# Supplementary Note: Residue Substitutions in a Minibinder Directed at a Paenibacillus DUF1572 Family Protein

The target is a DUF1572 family protein from Paenibacillus; the sequence shown may be one domain of it.

Target sequence: MKYEFHREWLTKKFEEIRRRLLKAIDQLNEQQLNWVPSASVQSIPSILRHIEDNIMIRVRNSILLEELACDRRSLLEQAHMTKEEAIDLVDRNMLLIINVLNDVSDETLEQLQEVRGKLRSNLDMLHQCAAHYSEHMGQVFYLAKLSLGDSYHTTSV

Starting binder, the first template: DDDDDDEEDRRRRRRILDMYRDYPKRWRKRFLRQQLPLLKFFFGYKVRRILKKYAGDPEKFRRKYRRLLRQFKRNLRFVLKLYEEESN

The two are predicted to dock like this:
């Protein structure tokens, strides 16, 4: 396979994001998980839903060519998120990307998608996803640490 | 080729097992339940791909489809076995 290094590197990165997000979420009770710090700061549930929405557009629709089911999601996305829902969201989305990296062809990785008026390969987009979700992972960790203080256990190990 | 696909399929089960063992015990059943819709989704995706790729070659399509179906059933039994063991 032409892109074996990239597939392996990205798989490890998305597995790291999955594992570290789960470790951070697992430390929180539901009030801490759902804490809204201020009107101008995203909550952890808001960040997680944003990741899922991005994956729906960039991966499910653009790479896997799945038709978007826009209205169904909005009916289920309420303000409150249980820990089970957060764990499930992280798992289903990160595991989906890991399966993409293992199951799609080199040709599919080379195909172009349009993002904000620019053409990017699917492989390029998957790298952008890894970087983007890593940024959000840091926001989740910061919020968790603000809630837990000295009780917070770092996720990097 | 078919040998590379079979090796990739075995690596998938190894990855699932490694991730499952790394999970906190209270989340293991939920992890396994997430595998079922993923297996179904990617089976459908691969069938769509070979349907288009081999539209002009029905015999090759049927051979590829049977292999995909065998792999799907094997992975499904693997996940269900782990789920049953975790339930006991």
């Amino acid at each position: 396979m032409k892109y074996e290094f990239h597939r392996e590197w990205l798989t490890k990165k998305f597995e790291e994001i999955r594992r570290r997000l789960l470790k951070a979420i697992d430390q929180l009770n539901e009030q801490q998980l759902n804490w809204v710090p201020s009107a101008s700061v995203q909550s952890i549930p808001s960040i997680l839903r944003h990741i899922e929405d991005n994956i729906m557009i960039r991966v499910r629709n653009s790479i896997l060519l799945e038709e978007l089911a826009c209205d169904r999601r909005s009916l289920l996305e309420q303000a409150h998120m249980t820990k089970e829902e957060a764990i499930d969201l992280v798992d289903r989305n990160m595991l989906l990307i890991i399966n993409v990296l293992n199951d799609v062809s080199d040709e599919t990785l080379e195909q172009l998608q349009e993002v904000r008026g620019k053409l990017r390969s699917n492989l390029d987009m998957l790298h952008q996803c890894a970087a983007h979700y890593s940024e959000h992972m840091g926001q989740v960790f910061y919020l968790a640490k603000l809630s837990l203080g000295d009780s917070y256990h770092t996720t990097s190990v | 080729d078919d040998d590379d696909d079979d090796e990739e399929d075995r690596r998938r089960r190894r990855r699932i097992l490694d991730m499952y063992r790394d999970y906190p015990k209270r989340w293991r059943k939920r992890f396994l339940r997430q595998q079922l819709p993923l297996l179904k989704f990617f089976f459908g995706y691969k069938v769509r791909r070979i349907l288009k790729k081999y539209a002009g070659d029905p015999e090759k399509f049927r051979r590829k489809y049977r292999r995909l179906l065998r792999q799907f059933k094997r992975n499904l039994r693997f996940v269900l076995k782990l789920y049953e063991e975790e339930s006991n």

Every structure and every effect on binding described here is computed, not measured, and is to be read as a prediction.

1. Candidate 1 carries alanine in place of Leu38. The Leu38-to-alanine variant binds the target far worse, probably. Leu38 lies on the binder's second helix, where in the template it packs against the target's Leu95 and Leu96. Alanine reaches neither and makes only marginal contact with the target's Asn99. The likely reason is size: the short side chain leaves a greasy patch of the target poorly covered. The template is unchanged.

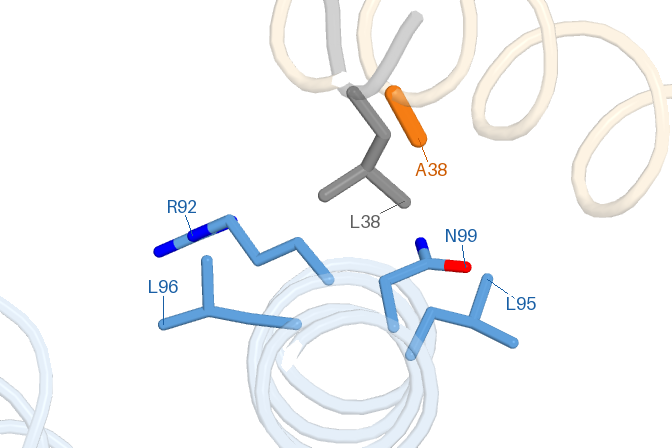
Alanine in place of Leu38, with the target's Arg92, Leu95, Leu96 and Asn99; the old side chain is gray, the new one orange and the target's residues blue. These views use one predicted model apiece and draw its polar contacts as dashes; only those that persist from model to model count as bonds in the text.

2. Candidate 2 carries lysine in place of Arg30. Against the target, the Arg30-to-lysine variant is predicted to perform worse than the running best. Arg30, on the second helix, packs on the target's Glu84 and forms a salt bridge with its Asp88. Lysine keeps the positive charge and touches both acids, but its salt bridge moves to Glu84. Losing the charge pairing with Asp88 may account for the decline, even though the binder's Gln34 gains hydrogen bonds to Asp88. The template stays as it was.

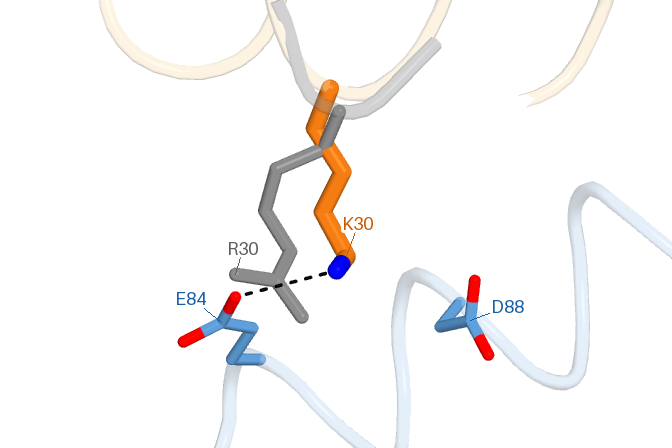
Lysine in place of Arg30, shown with the target's Glu84 and Asp88.

3. Candidate 3 carries isoleucine in place of Gln35. Isoleucine for Gln35 — predicted call: better. Position 35 is on the second helix, at the margin of the contact area; both the old glutamine and the new isoleucine only graze the target's Leu95. Nearby, the binder's Trp27 gains packing on the target's Asp26 and Lys83, and Gln34 gains packing on Asp88, while Arg49 loses a hydrogen bond to Thr108. A nonpolar side chain plausibly suits the neighborhood of Leu95 better than a polar one, though the contacts at position 35 itself hardly change and do not settle the matter. This substitution is carried forward, and the template now has Ile35.

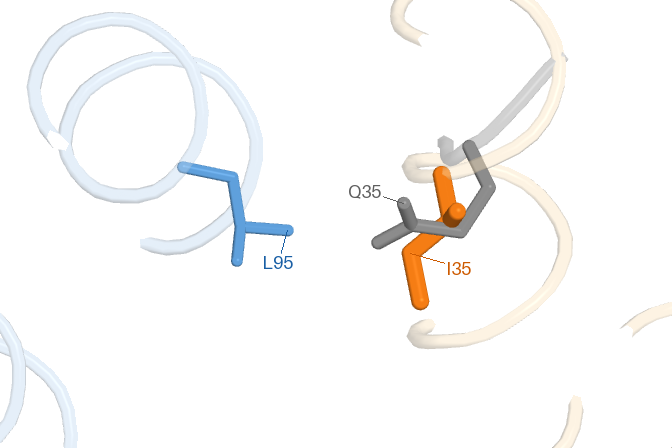
Isoleucine in place of Gln35, shown with the target's Leu95.

4. Candidate 4 again carries lysine in place of Arg30, this time alongside Ile35. The Arg30-to-lysine variant binds the target far worse, probably. As in the earlier background, arginine's salt bridge with the target's Asp88 gives way to one between lysine and Glu84. Trp27 also loses its hydrogen bond to, and its packing on, the target's Asp26, while Ile35 now packs on Leu95. The repeated loss of the Asp88 pairing suggests that positive charge alone is not enough here. The template keeps Arg30.

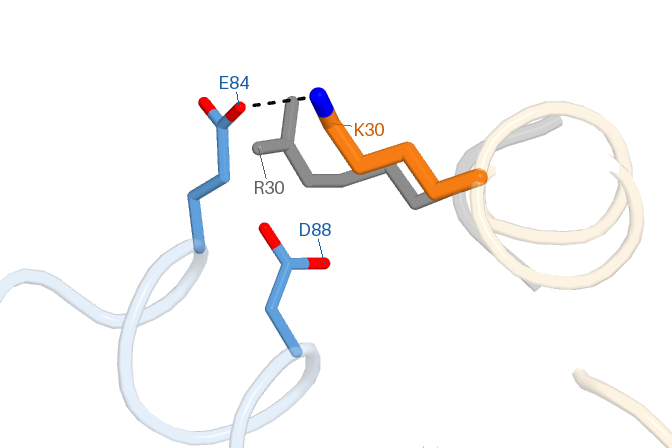
Lysine in place of Arg30 in the Ile35 background, shown with the target's Glu84 and Asp88.

5. Candidate 5 carries histidine in place of Trp27. Against the target, the Trp27-to-histidine variant is predicted to perform far worse than the running best. Trp27, near the start of the second helix, spreads over the target's Asp26, Lys83, Glu84 and Ile87 and hydrogen-bonds to Asp26. Histidine retains only the packing on Ile87. Its smaller ring probably cannot cover the same ground. The binder's Arg30 and Ile35 gain packing on Asp88 and Leu95, evidently without making up the loss. Trp27 stays in the template.

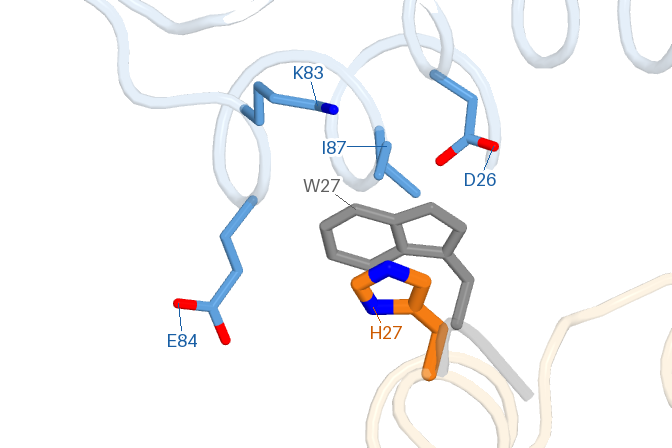
Histidine in place of Trp27, shown with the target's Asp26, Lys83, Glu84 and Ile87.

6. Candidate 6 carries lysine in place of Tyr45. Lysine for Tyr45 — predicted call: far worse. Tyr45 sits toward the far end of the second helix's contact surface, packing on the target's Leu64 and Val104. With lysine, the modelling no longer settles on a reliable placement of the binder, so no new contacts can be read. A plausible cause is the exchange of an aromatic ring for a charged chain beside two nonpolar target residues. The template is retained.

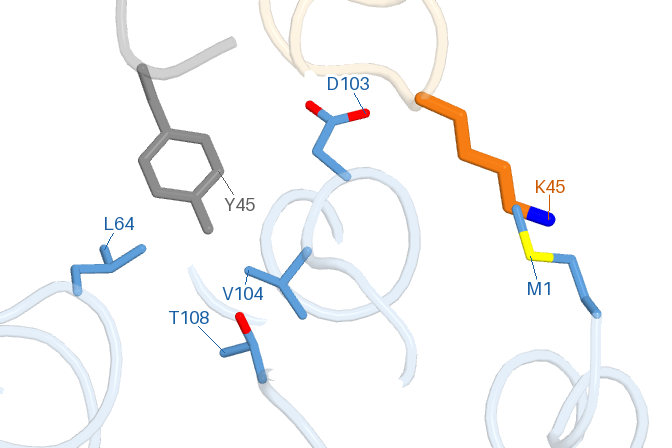
Lysine in place of Tyr45, laid onto the earlier design's pose, with the target's Met1, Leu64, Asp103, Val104 and Thr108.

7. Candidate 7 carries aspartate in place of Gln34. The Gln34-to-aspartate variant binds the target far worse, probably. Gln34, on the second helix, packs on the target's Asp88 and Asp91. Aspartate puts a negative charge close to those same two acids, and repulsion between like charges is the likely problem. The binder's pose also shifts, with the loss of Arg12's hydrogen bond to Asn99, Met19's packing on Arg18 and Trp27's hydrogen bond to Asp26. The template keeps Gln34.

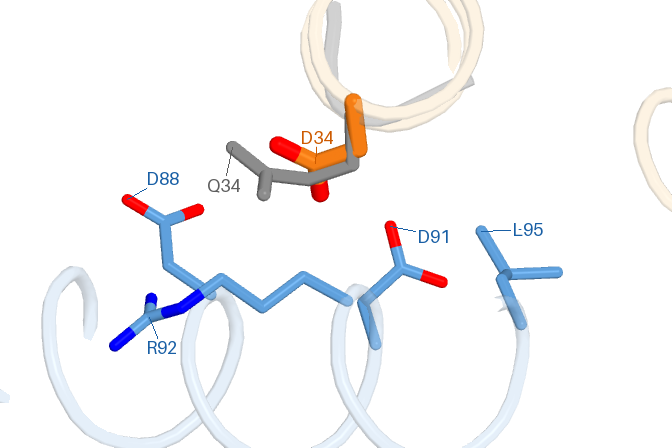
Aspartate in place of Gln34, shown with the target's Asp88, Asp91, Arg92 and Leu95.

8. Candidate 8 carries histidine in place of Tyr23. Against the target, the Tyr23-to-histidine variant is predicted to perform worse than the running best. Tyr23 lies in the loop between the binder's two helices. It hydrogen-bonds to the target's Arg18 and Asp91 and packs on Arg18, Leu22 and Asp91. Histidine keeps only the hydrogen bond to Asp91. The missing hydrogen bond to Arg18 may be what costs it, although the neighboring Asp22 of the binder picks up a salt bridge with that arginine. Tyr23 remains in the template.

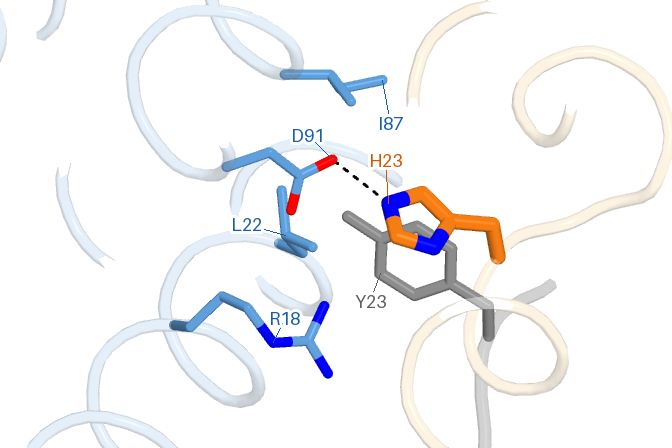
Histidine in place of Tyr23, shown with the target's Arg18, Leu22, Ile87 and Asp91.

9. Candidate 9 carries aspartate in place of the binder's Glu8. Aspartate for Glu8 — predicted call: no real difference. This residue is on the first helix, at the edge of the interface, where glutamate just grazes the target's Asn102. The shorter aspartate has no lasting contact with the target. Both side chains are acidic and neither does much at the interface, which probably explains the neutral result. Trp27 loses its packing on the target's Asp26 without visible cost. The substitution is not carried forward.

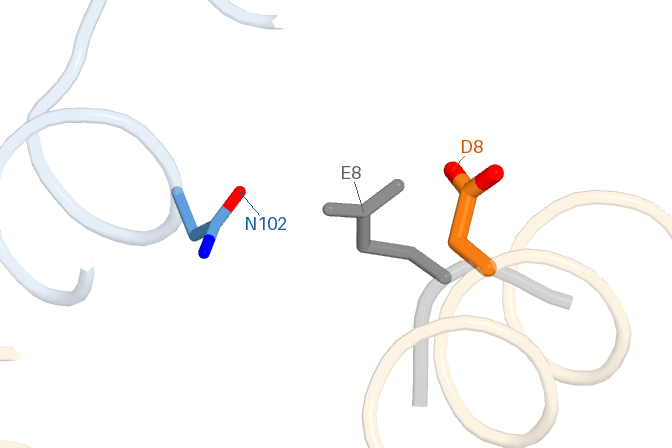
Aspartate in place of the binder's Glu8, shown with the target's Asn102.

10. Candidate 10 carries threonine in place of Arg15. The Arg15-to-threonine variant binds the target worse, probably. Arg15 is on the first helix, and in the template it packs on the target's Thr11. Threonine is much shorter and uncharged, and it holds no steady contact with the target. Loss of reach is the simplest inference. The template keeps Arg15.

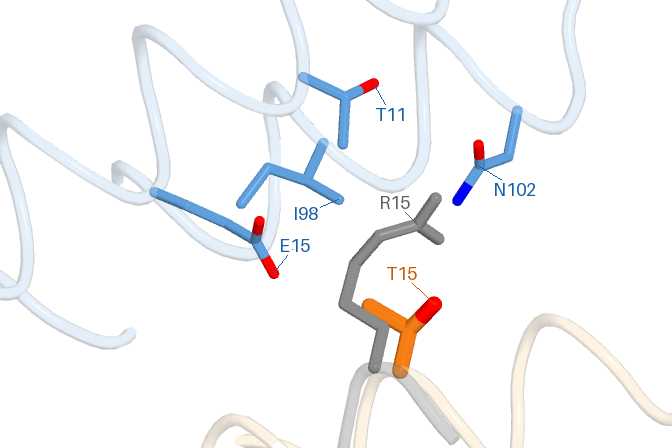
Threonine in place of Arg15, shown with the target's Thr11, Glu15, Ile98 and Asn102.

11. Candidate 11 carries threonine in place of Phe41. Against the target, the Phe41-to-threonine variant is predicted to perform far worse than the running best. Phe41, on the second helix, packs on the target's Leu64 and Glu66. Threonine makes only faint contact with these and with Arg60. New hydrogen bonds appear elsewhere, from Tyr45 to Thr108 and from Arg48 to the backbone of Leu64, but Lys46 loses its salt bridge with Asp103. The small, partly polar side chain likely fills too little of the space beside Leu64. Phe41 is retained.

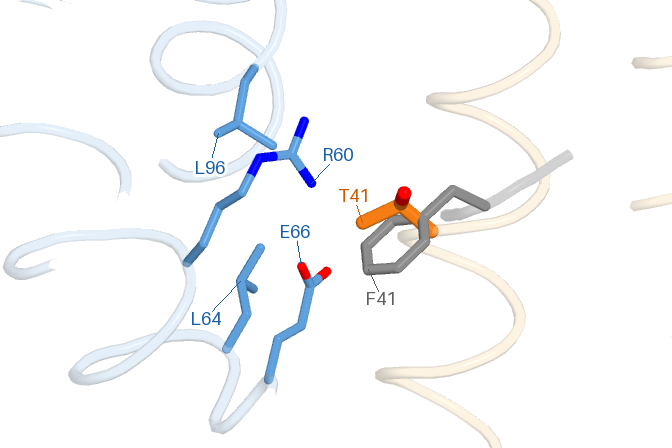
Threonine in place of Phe41, shown with the target's Arg60, Leu64, Glu66 and Leu96.

12. Candidate 12 carries tyrosine in place of Phe31. Tyrosine for Phe31 — predicted call: worse. Phe31 is on the second helix and packs on the target's Leu95. Tyrosine, which adds a hydroxyl group to the same ring, packs there too, and the neighboring Ile35 even gains packing on Leu95. The contacts therefore do not explain the decline. The template keeps Phe31.

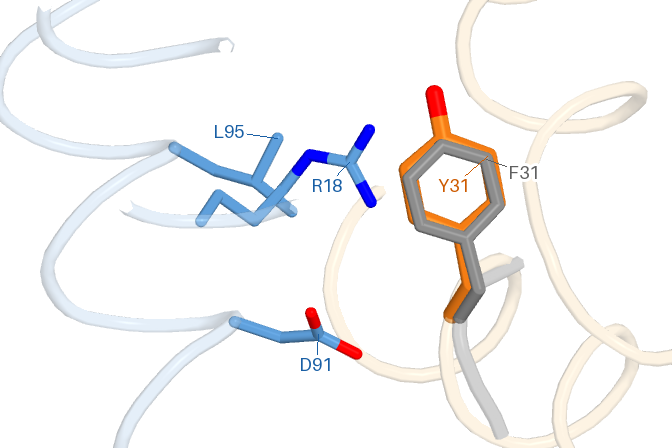
Tyrosine in place of Phe31, shown with the target's Arg18, Asp91 and Leu95.

13. Candidate 13 carries leucine in place of Phe42. The Phe42-to-leucine variant binds the target worse, probably. On the second helix, Phe42 packs on five target residues: Leu64, Leu96, Asn99, Val100 and Asp103. Leucine is also nonpolar but keeps only Asn99. Leu38 and Phe41 gain packing on Asn99 and Leu96, and Arg49 loses a hydrogen bond to the backbone of Asp103. The smaller side chain probably cannot span the surface that the aromatic ring covers. The template is unchanged.

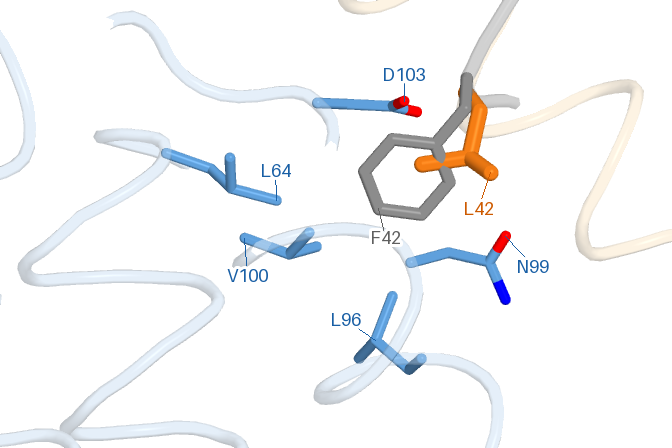
Leucine in place of Phe42, shown with the target's Leu64, Leu96, Asn99, Val100 and Asp103.

14. Candidate 14 carries isoleucine in place of Tyr45. Against the target, the Tyr45-to-isoleucine variant is predicted to perform far worse than the running best. Isoleucine keeps the packing on the target's Leu64 but loses that on Val104, while Phe41 gains packing on Leu96. Being nonpolar is apparently not sufficient at this position; the inference, consistent with the lysine result, is that the broad aromatic ring matters. Tyr45 stays.

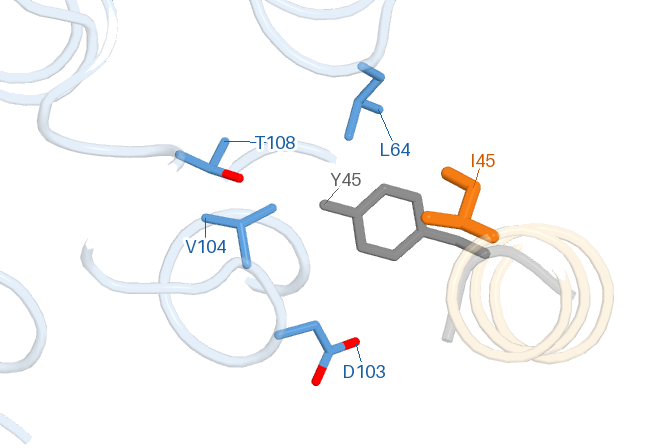
Isoleucine in place of Tyr45, shown with the target's Leu64, Asp103, Val104 and Thr108.

15. Candidate 15 carries tyrosine in place of Arg30. Tyrosine for Arg30 — predicted call: far worse. Tyrosine still packs on the target's Glu84, but it has no positive charge, and the salt bridge with Asp88 is gone. Arg33 of the binder gains a salt bridge with Glu84, while Trp27 and Gln34 lose packing on Glu84 and Asp88. As with lysine, the lost pairing with Asp88 is the likeliest cause. The template keeps Arg30.

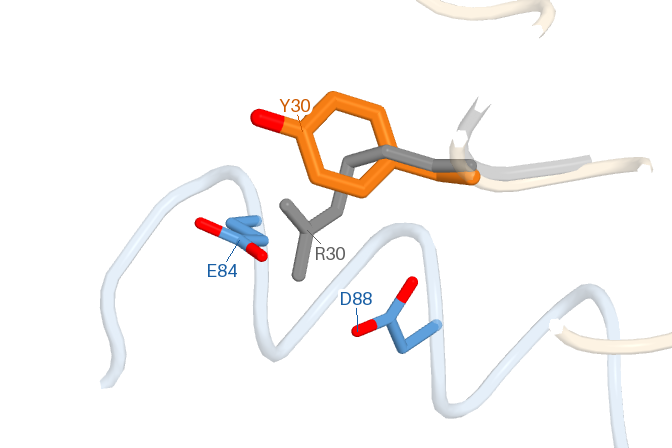
Tyrosine in place of Arg30, shown with the target's Glu84 and Asp88.

16. Candidate 16 carries threonine in place of Tyr23. The Tyr23-to-threonine variant binds the target better, probably. In the interhelical loop, threonine gives up tyrosine's packing and its hydrogen bond to the target's Asp91, but keeps the hydrogen bond to Arg18. Met19 adds a hydrogen bond from its backbone to Arg18, and Pro24 now packs on Asp26. Set beside the histidine result, this suggests that the bond to Arg18 counts for more than the one to Asp91. The substitution is carried forward.

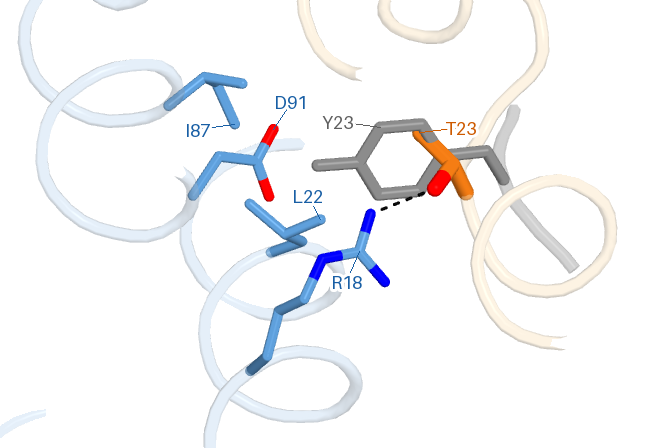
Threonine in place of Tyr23, shown with the target's Arg18, Leu22, Ile87 and Asp91.

The best design overall is this last template, with Ile35 and Thr23 together. It is predicted to bind far better than the starting binder.

Final binder sequence: DDDDDDEEDRRRRRRILDMYRDTPKRWRKRFLRQILPLLKFFFGYKVRRILKKYAGDPEKFRRKYRRLLRQFKRNLRFVLKLYEEESN

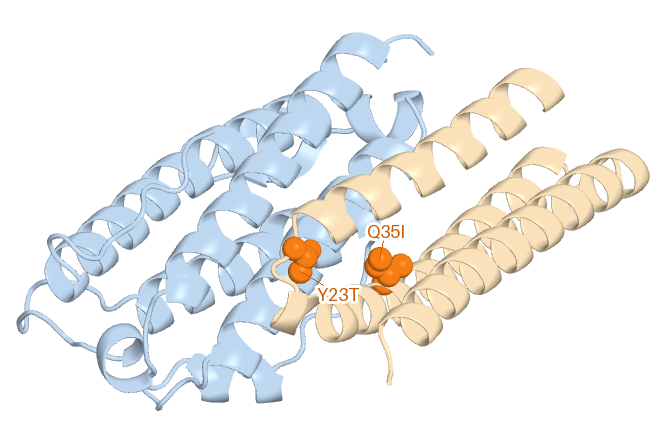
The whole final complex, with the target in pale blue, the binder in pale orange, and the side chains that differ from the start, Thr23 and Ile35, as orange spheres.

**What this target wants from a binder**

The predictions favor a second helix that presents large nonpolar side chains to the target's Leu64, Leu95, Leu96 and Val104. Leucine at position 38 and phenylalanine at 41 and 42 serve this surface, and smaller replacements are predicted to weaken it. Position 45 favors tyrosine over both lysine and isoleucine. Position 31 favors phenylalanine over tyrosine, for reasons the contacts leave open.

Beside this surface, the target's Glu84, Asp88 and Asp91 form an acidic stretch. Arginine is favored at position 30, where neither lysine nor tyrosine keeps the salt bridge with Asp88. Tryptophan is favored over histidine at 27, and an added acid at 34 is best avoided. At 35, isoleucine is favored over glutamine, though its direct contact is slight.

In the loop, position 23 favors a small side chain that can hydrogen-bond to the target's Arg18; tyrosine's additional contacts appear dispensable. On the first helix, a long, basic arginine is favored over threonine at 15, while position 8 tolerates either acid. Arg11, Arg12 and Lys46 also form salt bridges with target acids in the final model, but no substitution tests them, so their importance remains an expectation.